# Tuning a minibinder against a NifU N-terminal domain protein

The starting design is a helical minibinder of 89 residues that rests its first two helices, and the loop between them, against its target, a NIF system FeS cluster assembly NifU N-terminal domain-containing protein from Gammaproteobacteria.

Target sequence: MTGDPYSPMVRQYFVRTSHAGDLPNAVSVALDQQGVHLRLAGTQENGRIQALRFRAWGCPHVIAACECFCDHYEGRPVPELSAFRAGDIMRKLSVPVEKTGRILVLEDAVRSLGRSFCDSSASPSS

Starting binder sequence: PEKLTEEEKKILREIIDKLIEKAKKIGDKMYLSDAFESAKFMIYEVPDEKLREKFLKRLEKLVEEHKAEYETRKVTPEELKKMLEKMLQ

The two are predicted to dock like this:
């Protein structure tokens, strides 16, 4: 559509935010950086990501990026979180370069989540 | 701003309600600029170009009314709903 600043992929993920929300008995991380407020939560079983959820205040690109991350990484082995790159999301969603810092917050949160999974693999009660 | 018919108001209210439901699901507070950008996104889903333009002009008026705080103010979904409902007037 004329004047639409958002790619089809952003529209898809922003409309379908099935991973937005809370997750009981999950490891969670929170960052409040670069104007982005972001929380990721996840559970694992036998070294695989069982569920991922997020809460984020940001523009449609940030929200779509969080949903895209959750959609693609749910079910994967926990170590694959270290392979997540902001640049891949930026390209997939056609995120404007001026929003790179916002997507880097997501990358940092993902890396922190992976660390927290390793540190608290036997602590599902949080 | 051009008057909205009752049917057009119903469409705009549906957009506002959907946005507020999403905002409540995603988080507690958001920057006003991000909230209005999300409202703009929802308006772009309206297929009728003429109606889209009506809604965008009303959103642009809200942006102008809040421009001093646009980049710095955070709002709850409830505050956002009250602000967006002004577009129905």
């Amino acid at each position: 559509m004329t004047g639409d600043p958002y790619s089809p992929m952003v529209r898809q993920y922003f409309v379908r935010t099935s991973h937005a929300g809370d997750l009981p008995n999950a490891v969670s991380v929170a960052l409040d950086q670069q104007g982005v407020h972001l929380r990721l939560a996840g559970t694992q079983e036998n070294g695989r990501i069982q569920a991922l959820r997020f809460r984020a205040w940001g523009c449609p690109h940030v929200i779509a990026a969080c949903e895209c991350f959750c959609d693609h990484y749910e079910g994967r082995p926990v170590p694959e979180l270290s392979a997540f790159r902001a640049g891949d999301i930026m390209r997939k969603l056609s995120v404007p370069v001026e929003k790179t810092g916002r997507i880097l917050v997501l990358e940092d949160a993902v890396r922190s989540l992976g660390r927290s999974f390793c540190d608290s693999s036997a602590s599902p009660s949080s | 701003p051009e008057k909205l018919t009752e049917e057009e108001k119903k469409i705009l209210r549906e957009i506002i309600d959907k946005l507020i439901e999403k905002a409540k699901k995603i988080g507690d507070k958001m920057y006003l600029s991000d909230a209005f950008e999300s409202a703009k996104f929802m308006i772009y889903e309206v297929p009728d170009e003429k109606l889209r333009e009506k809604f965008l002009k009303r959103l642009e008026k809200l942006v102008e009314e809040h421009k001093a705080e646009y980049e710095t103010r955070k709002v709850t979904p409830e505050e956002l709903k009250k602000m967006l409902e002004k577009m129905l007037q």

The binder's first helix reaches from target Phe14 to the strand bearing Arg55, Ala56 and Trp57, and the following loop lies against that tryptophan. Its second helix covers target Tyr6, Arg11, Phe14 and Pro60. Every structure and effect described here is computed by a predictive model, with no binding measured.

## 1. K22Q/K25N

Binder Lys22 lies against target Phe14 and hydrogen-bonds to Thr17 and the backbone of Phe14 and Val15, while the backbone of binder Lys25 bonds to target Arg55. What happens when both lysines become uncharged amides?

The pair is predicted to be neutral, so the starting design remains the running best. Gln22 keeps only the bond to the target's Phe14 backbone, Asn25 preserves its backbone bond, and binder Met42 gains contact with Phe14. Neither positive charge appears essential.

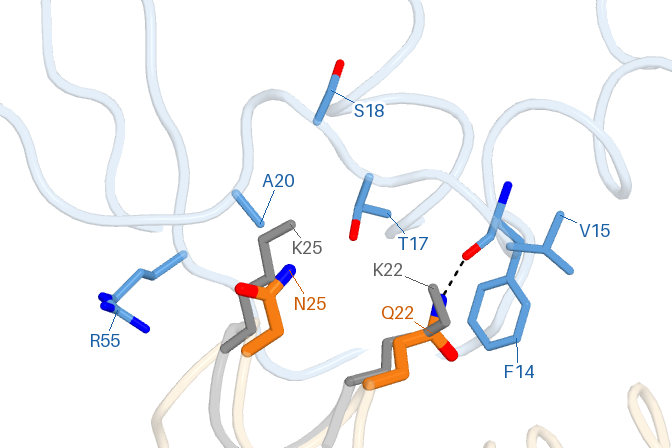
K22Q/K25N near target Phe14, Val15, Thr17 and Arg55, with old side chains gray, new ones orange and target residues blue. Here and below, any dashes link polar atoms that lie close in one sampled model; the description keeps to bonds found in a majority of the models.

## 2. A23R/F41M

Binder Ala23 touches target Trp57, and Phe41, on the second helix, sits among target Tyr6, Arg11, Phe14 and Pro60. How do arginine and methionine fare in their places?

The prediction is essentially unchanged, and neither swap is kept. Arg23 only grazes the target, while Met41 holds the same neighbors except Arg11. A flexible nonpolar chain can apparently stand in for the ring.

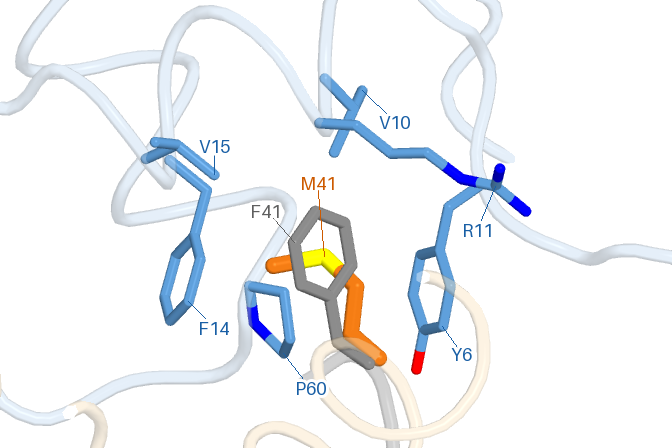
F41M among target Tyr6, Arg11, Phe14 and Pro60.

## 3. D34L/F41W

On the binder's second helix, Asp34 rests on target Gly58 and Cys59 and forms a salt bridge with Arg102. What if it becomes leucine while binder Phe41, beside target Tyr6 and Phe14, grows to tryptophan?

The predicted effect is negative, and the candidate is dropped. The binder cannot be placed reliably, so no new contacts can be read. Lost charge pairing or crowding by the larger ring could be responsible.

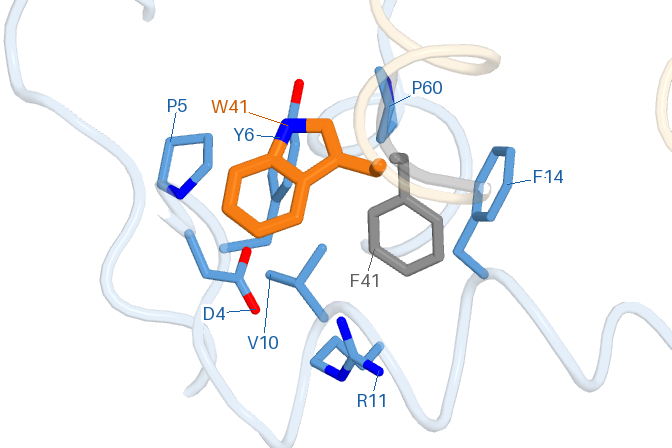
F41W laid onto the earlier design's pose, with target Tyr6, Arg11, Phe14 and Pro60.

## 4. K22S/E37I

Binder Glu37, also on the second helix, hydrogen-bonds to target Tyr6, touches Pro60 and pairs with Lys99. What follows from isoleucine here, together with serine in place of binder Lys22 over target Phe14?

This combination is predicted to be deleterious, and the running best stands. Its position on the target is uncertain. Isoleucine cannot reproduce glutamate's polar bonds and serine offers little packing surface, so either swap may contribute.

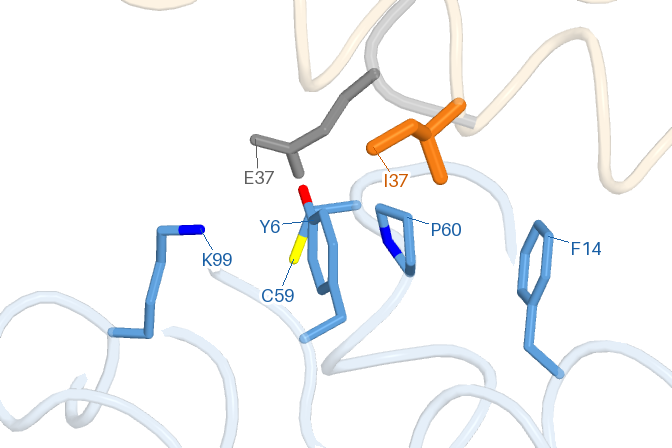
E37I near target Tyr6, Pro60 and Lys99.

## 5. I26V/D34V

Ile26, ending the binder's first helix, nestles against target Ala56 and Ile63 and shares a backbone hydrogen bond with Ala56. Suppose both it and binder Asp34, the partner of target Arg102, become valine: what then?

The effect is predicted to be negative, and both swaps are discarded. No dependable arrangement emerges. Both candidates that remove Asp34 have lost ground, which hints that it matters, although shortening Ile26 could also loosen the fit.

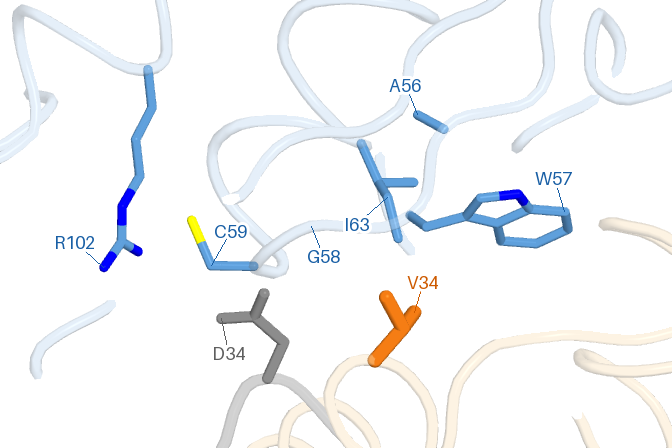
D34V beside target Gly58, Cys59 and Arg102.

## 6. G27S

Gly27, in the binder's loop, only brushes target Arg55 and Trp57. Does adding a small polar side chain change anything?

The swap is predicted to be beneficial and enters the running best. Ser27 hydrogen-bonds to target Trp57, and binder Lys29 now rests on that residue too. The hydroxyl probably helps seat the loop against the tryptophan.

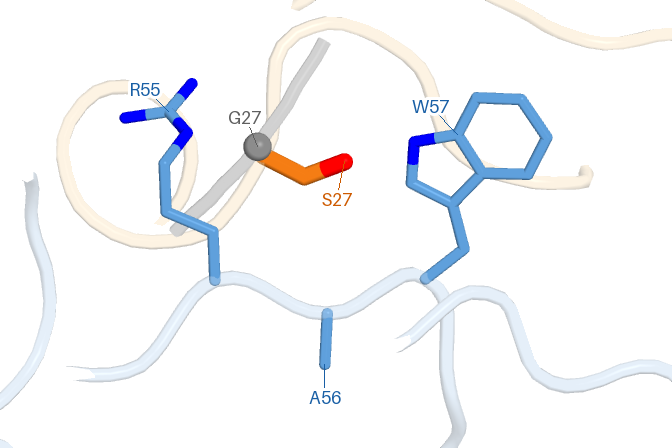
G27S next to target Arg55, Ala56 and Trp57.

## 7. K22L/E37R

Leucine now replaces binder Lys22 over target Phe14, and arginine replaces binder Glu37, the partner of target Tyr6 and Lys99. Which way does the design move?

The predicted effect is negative, so neither swap stays. The model settles on no trustworthy placement. Arginine may be repelled by target Lys99, and losing Glu37 is shared with candidate 4, but leucine's part cannot be separated out.

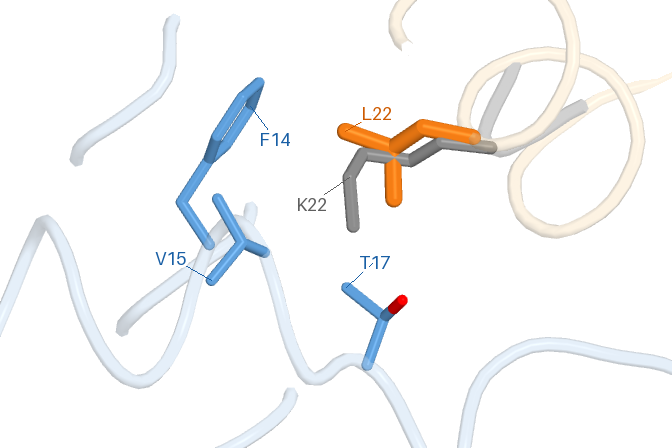
K22L near target Phe14, Val15 and Thr17.

## 8. K22M

Binder Lys22 offers both hydrogen bonds and packing around target Phe14. What does methionine, similarly long but nonpolar, do there on its own?

It is predicted to be neutral and is not adopted. Met22 leans on Phe14 without the hydrogen bonds, and binder Asp34 loses touch with target Cys59. Lysine's polar tip therefore seems dispensable.

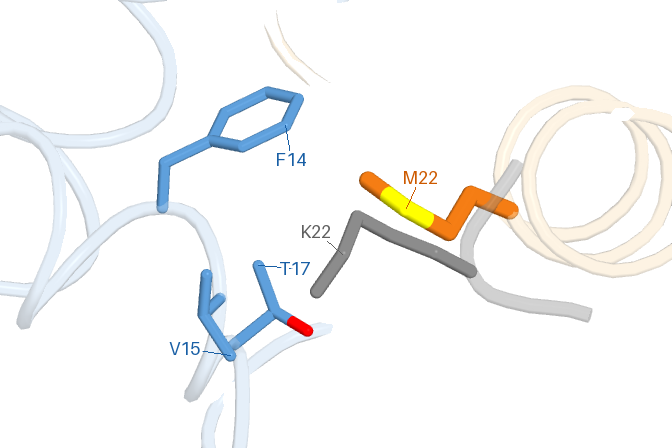
K22M beside target Phe14, Val15 and Thr17.

## 9. K29M/F41H

In the binder's loop, Lys29 lies on target Trp57 and bonds to it through the backbone, while binder Phe41 occupies the patch around target Phe14 and Pro60. What comes of methionine and histidine at these sites?

The pair is predicted to be strongly deleterious and is rejected. With no reliable placement, contacts cannot explain the loss. Burying polar histidine in a largely nonpolar patch is a plausible cost, though K29M may share the blame.

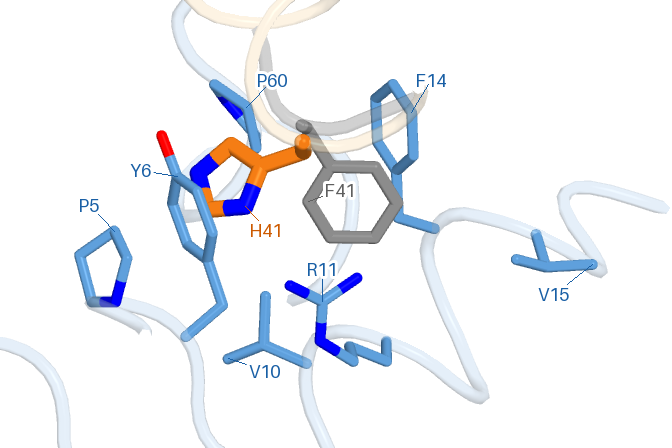
F41H laid onto the earlier design's pose, among target Tyr6, Arg11, Phe14 and Pro60.

## 10. K22I

Binder Lys22 still touches target Phe14 and bonds to Thr17 and the nearby backbone. How does a branched isoleucine compare?

The predicted effect is positive, and Ile22 joins Ser27 in the running best. It packs against both Phe14 and Val15 of the target. Binder Leu19 also reaches Phe14 and binder Phe41 reaches target Val10, although binder Lys25 loses its bond to target Arg55. Since methionine made no difference, the gain probably depends on shape as well as nonpolar character.

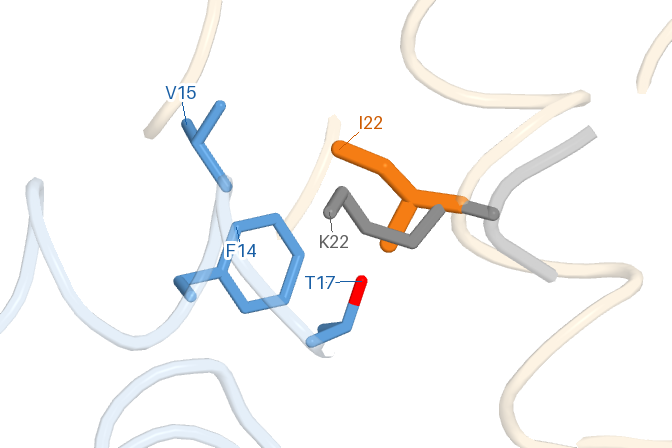
K22I with target Phe14, Val15 and Thr17.

## 11. M42V

In the running best, Met42 extends from the binder's second helix to target Phe14. What is the effect of a branched valine here?

The swap is predicted to be deleterious, so methionine stays. Val42 makes no lasting contact with the target, and binder Leu19 also parts from Phe14. Valine is probably too short to complete this nonpolar cluster.

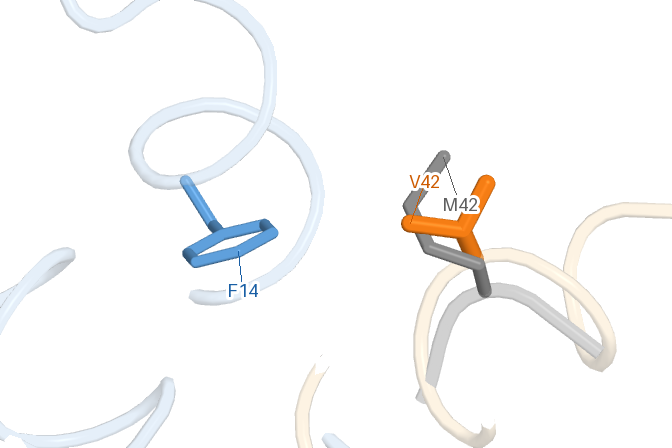
M42V and target Phe14.

## 12. K29E/K40E

Binder Lys29 lies against target Trp57, whereas Lys40, on the second helix, has no consistent target partner. What does reversing both charges do?

The predicted effect is negligible, and the lysines are retained. Glu29 keeps the packing and backbone bond with Trp57, and Glu40 merely skims target Tyr6. The contacts at position 29 seem indifferent to charge, as one would expect of a backbone bond.

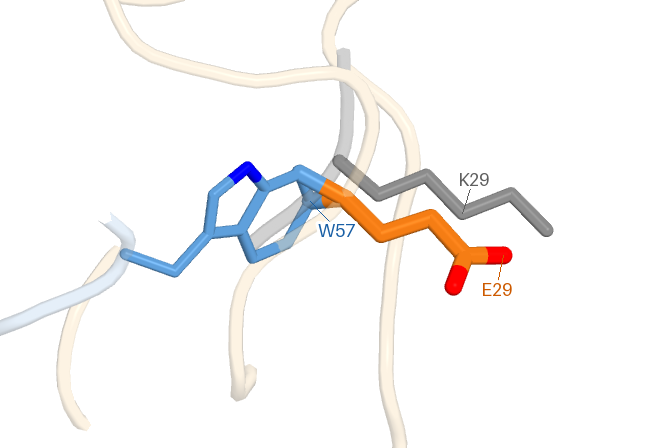
K29E beside target Trp57.

## 13. E45R

Glu45, on the binder's second helix, lies against target Arg11 and forms a salt bridge with it. What if it becomes an arginine itself?

The candidate is predicted to be neutral, leaving Glu45 in place. Arg45 brings like charges close together, but it also touches target Val15, and binder Tyr44 regains packing and a backbone bond with target Gly3. These gains may offset the repulsion.

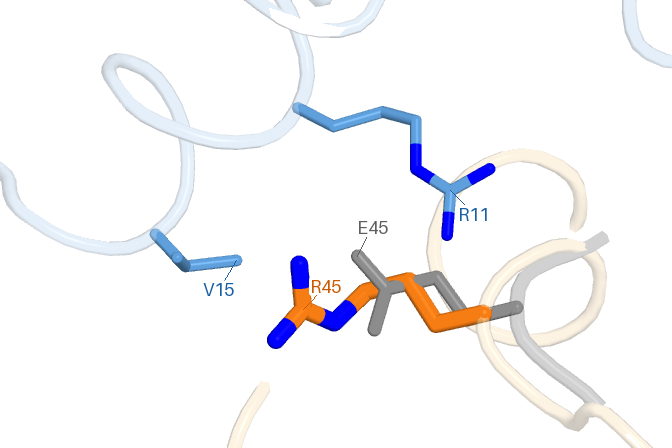
E45R near target Arg11 and Val15.

## 14. F41V/L56F

Binder Phe41 now contacts target Tyr6, Val10, Arg11, Phe14 and Pro60, while Leu56, on the binder's third helix, has no stable target contact. What results from shrinking the first and enlarging the second?

Together the swaps are predicted to be beneficial, and both are carried forward. Val41 touches the same patch apart from Val10, and Phe56 stays out of the interface. Binder Ser38 meets target Phe14, binder Ser27 settles against target Trp57, and binder Lys25 recovers its bond to target Arg55, although binder Glu37 loses its salt bridge. Valine may let the binder sit closer, or Phe56 may adjust its core.

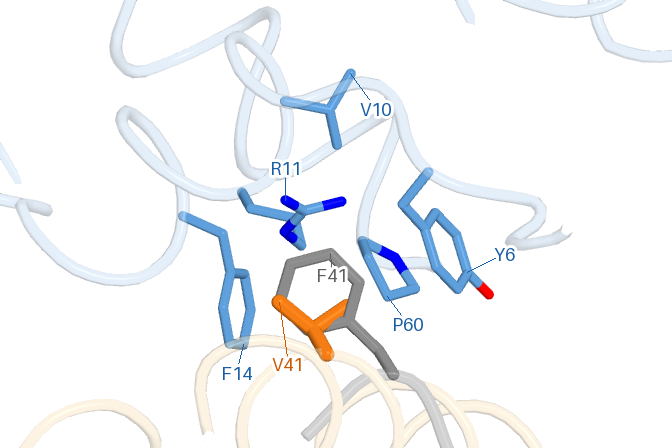
F41V among target Tyr6, Val10, Arg11, Phe14 and Pro60.

## 15. S27A/V41F

Binder Ser27 rests on target Trp57, and binder Val41 on the patch around target Phe14. How does the design respond to removing the hydroxyl and restoring the ring?

The predicted effect is negative, so Ser27 and Val41 remain. Ala27 scarcely reaches the target strand, and binder Ser38 leaves Phe14. Phe41 recovers target Val10 and the salt bridges of binder Asp34 and Glu37 return, evidently without compensating. The result fits a preference for serine in the loop, valine in the helix, or both.

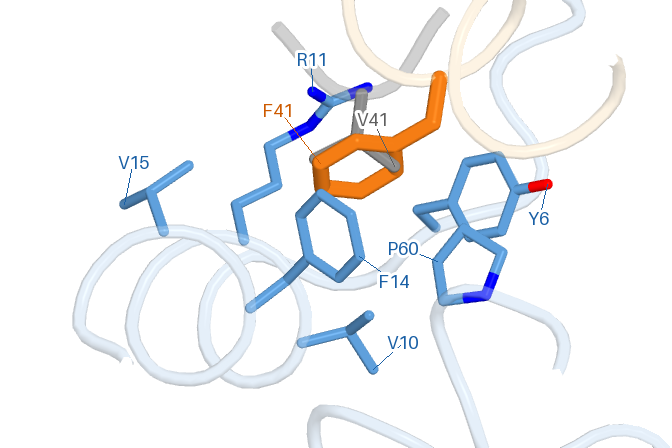
V41F with target Tyr6, Val10, Arg11, Phe14 and Pro60.

## 16. Y44E/K74I

Tyr44, on the binder's second helix, lies across target Asp4, Pro5 and Arg11, and Lys74, in a later binder loop, touches target Trp57. What do glutamate and isoleucine bring?

The pair is predicted to be beneficial and becomes the running best. Glu44 touches target Pro5 and Arg11 and hydrogen-bonds to the Tyr6 backbone, while Ile74 stays on Trp57. Binder Lys40 now engages target Met1 and Thr2, and binder Asp34 bonds to the backbone of target Cys59, though binder Ser27 loses its packing on Trp57. An acid may suit the neighborhood of Arg11, and isoleucine the tryptophan ring, but neither is tested alone.

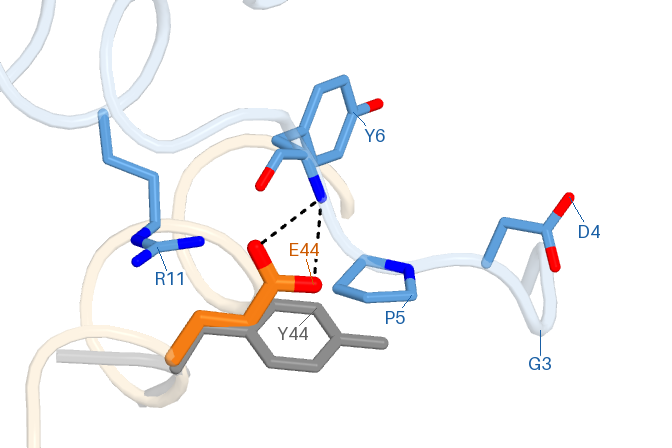
Y44E near target Asp4, Pro5, Tyr6 and Arg11.

## The final design and what the target favors

The overall best is candidate 16, carrying K22I/G27S/F41V/Y44E/L56F/K74I. It is predicted to be far better than the start, and its interface is modelled with confidence.

Final binder sequence: PEKLTEEEKKILREIIDKLIEIAKKISDKMYLSDAFESAKVMIEEVPDEKLREKFFKRLEKLVEEHKAEYETRIVTPEELKKMLEKMLQ

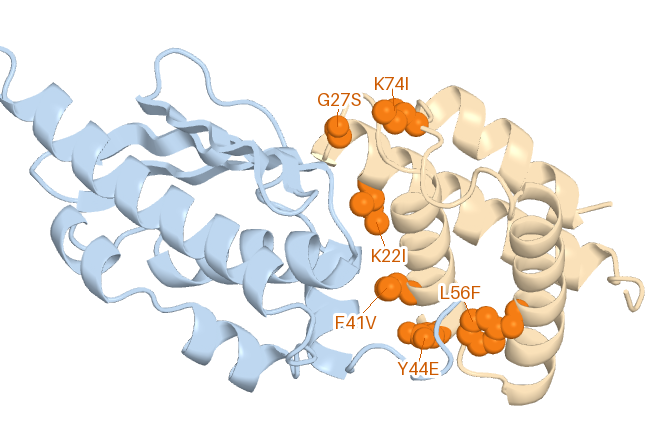
The whole final complex, with the target pale blue, the binder pale orange and side chains that differ from the start as orange spheres.

The predictions favor a nonpolar cluster around target Phe14, built from binder Leu19, Ile22, Val41 and Met42. Shape matters within it: isoleucine does best of those tried at 22, and position 42 appears to need methionine's reach. Compact valine is favored at 41, in the company of binder Phe56.

Along the target strand, they favor binder Ile26 bonded to the Ala56 backbone and a small hydrogen-bonding serine at 27 beside Trp57. Binder positions 29, 31 and 74 supply further packing against that ring.

On the binder's second helix, they favor acidic residues at 34, 37 and 44, which hydrogen-bond to target Cys59 and Tyr6, while charge seems less decisive at 45. They argue against shortening Met42 and, more tentatively because those swaps came in pairs, against histidine or tryptophan at 41 and against giving up Ser27, Asp34 or Glu37.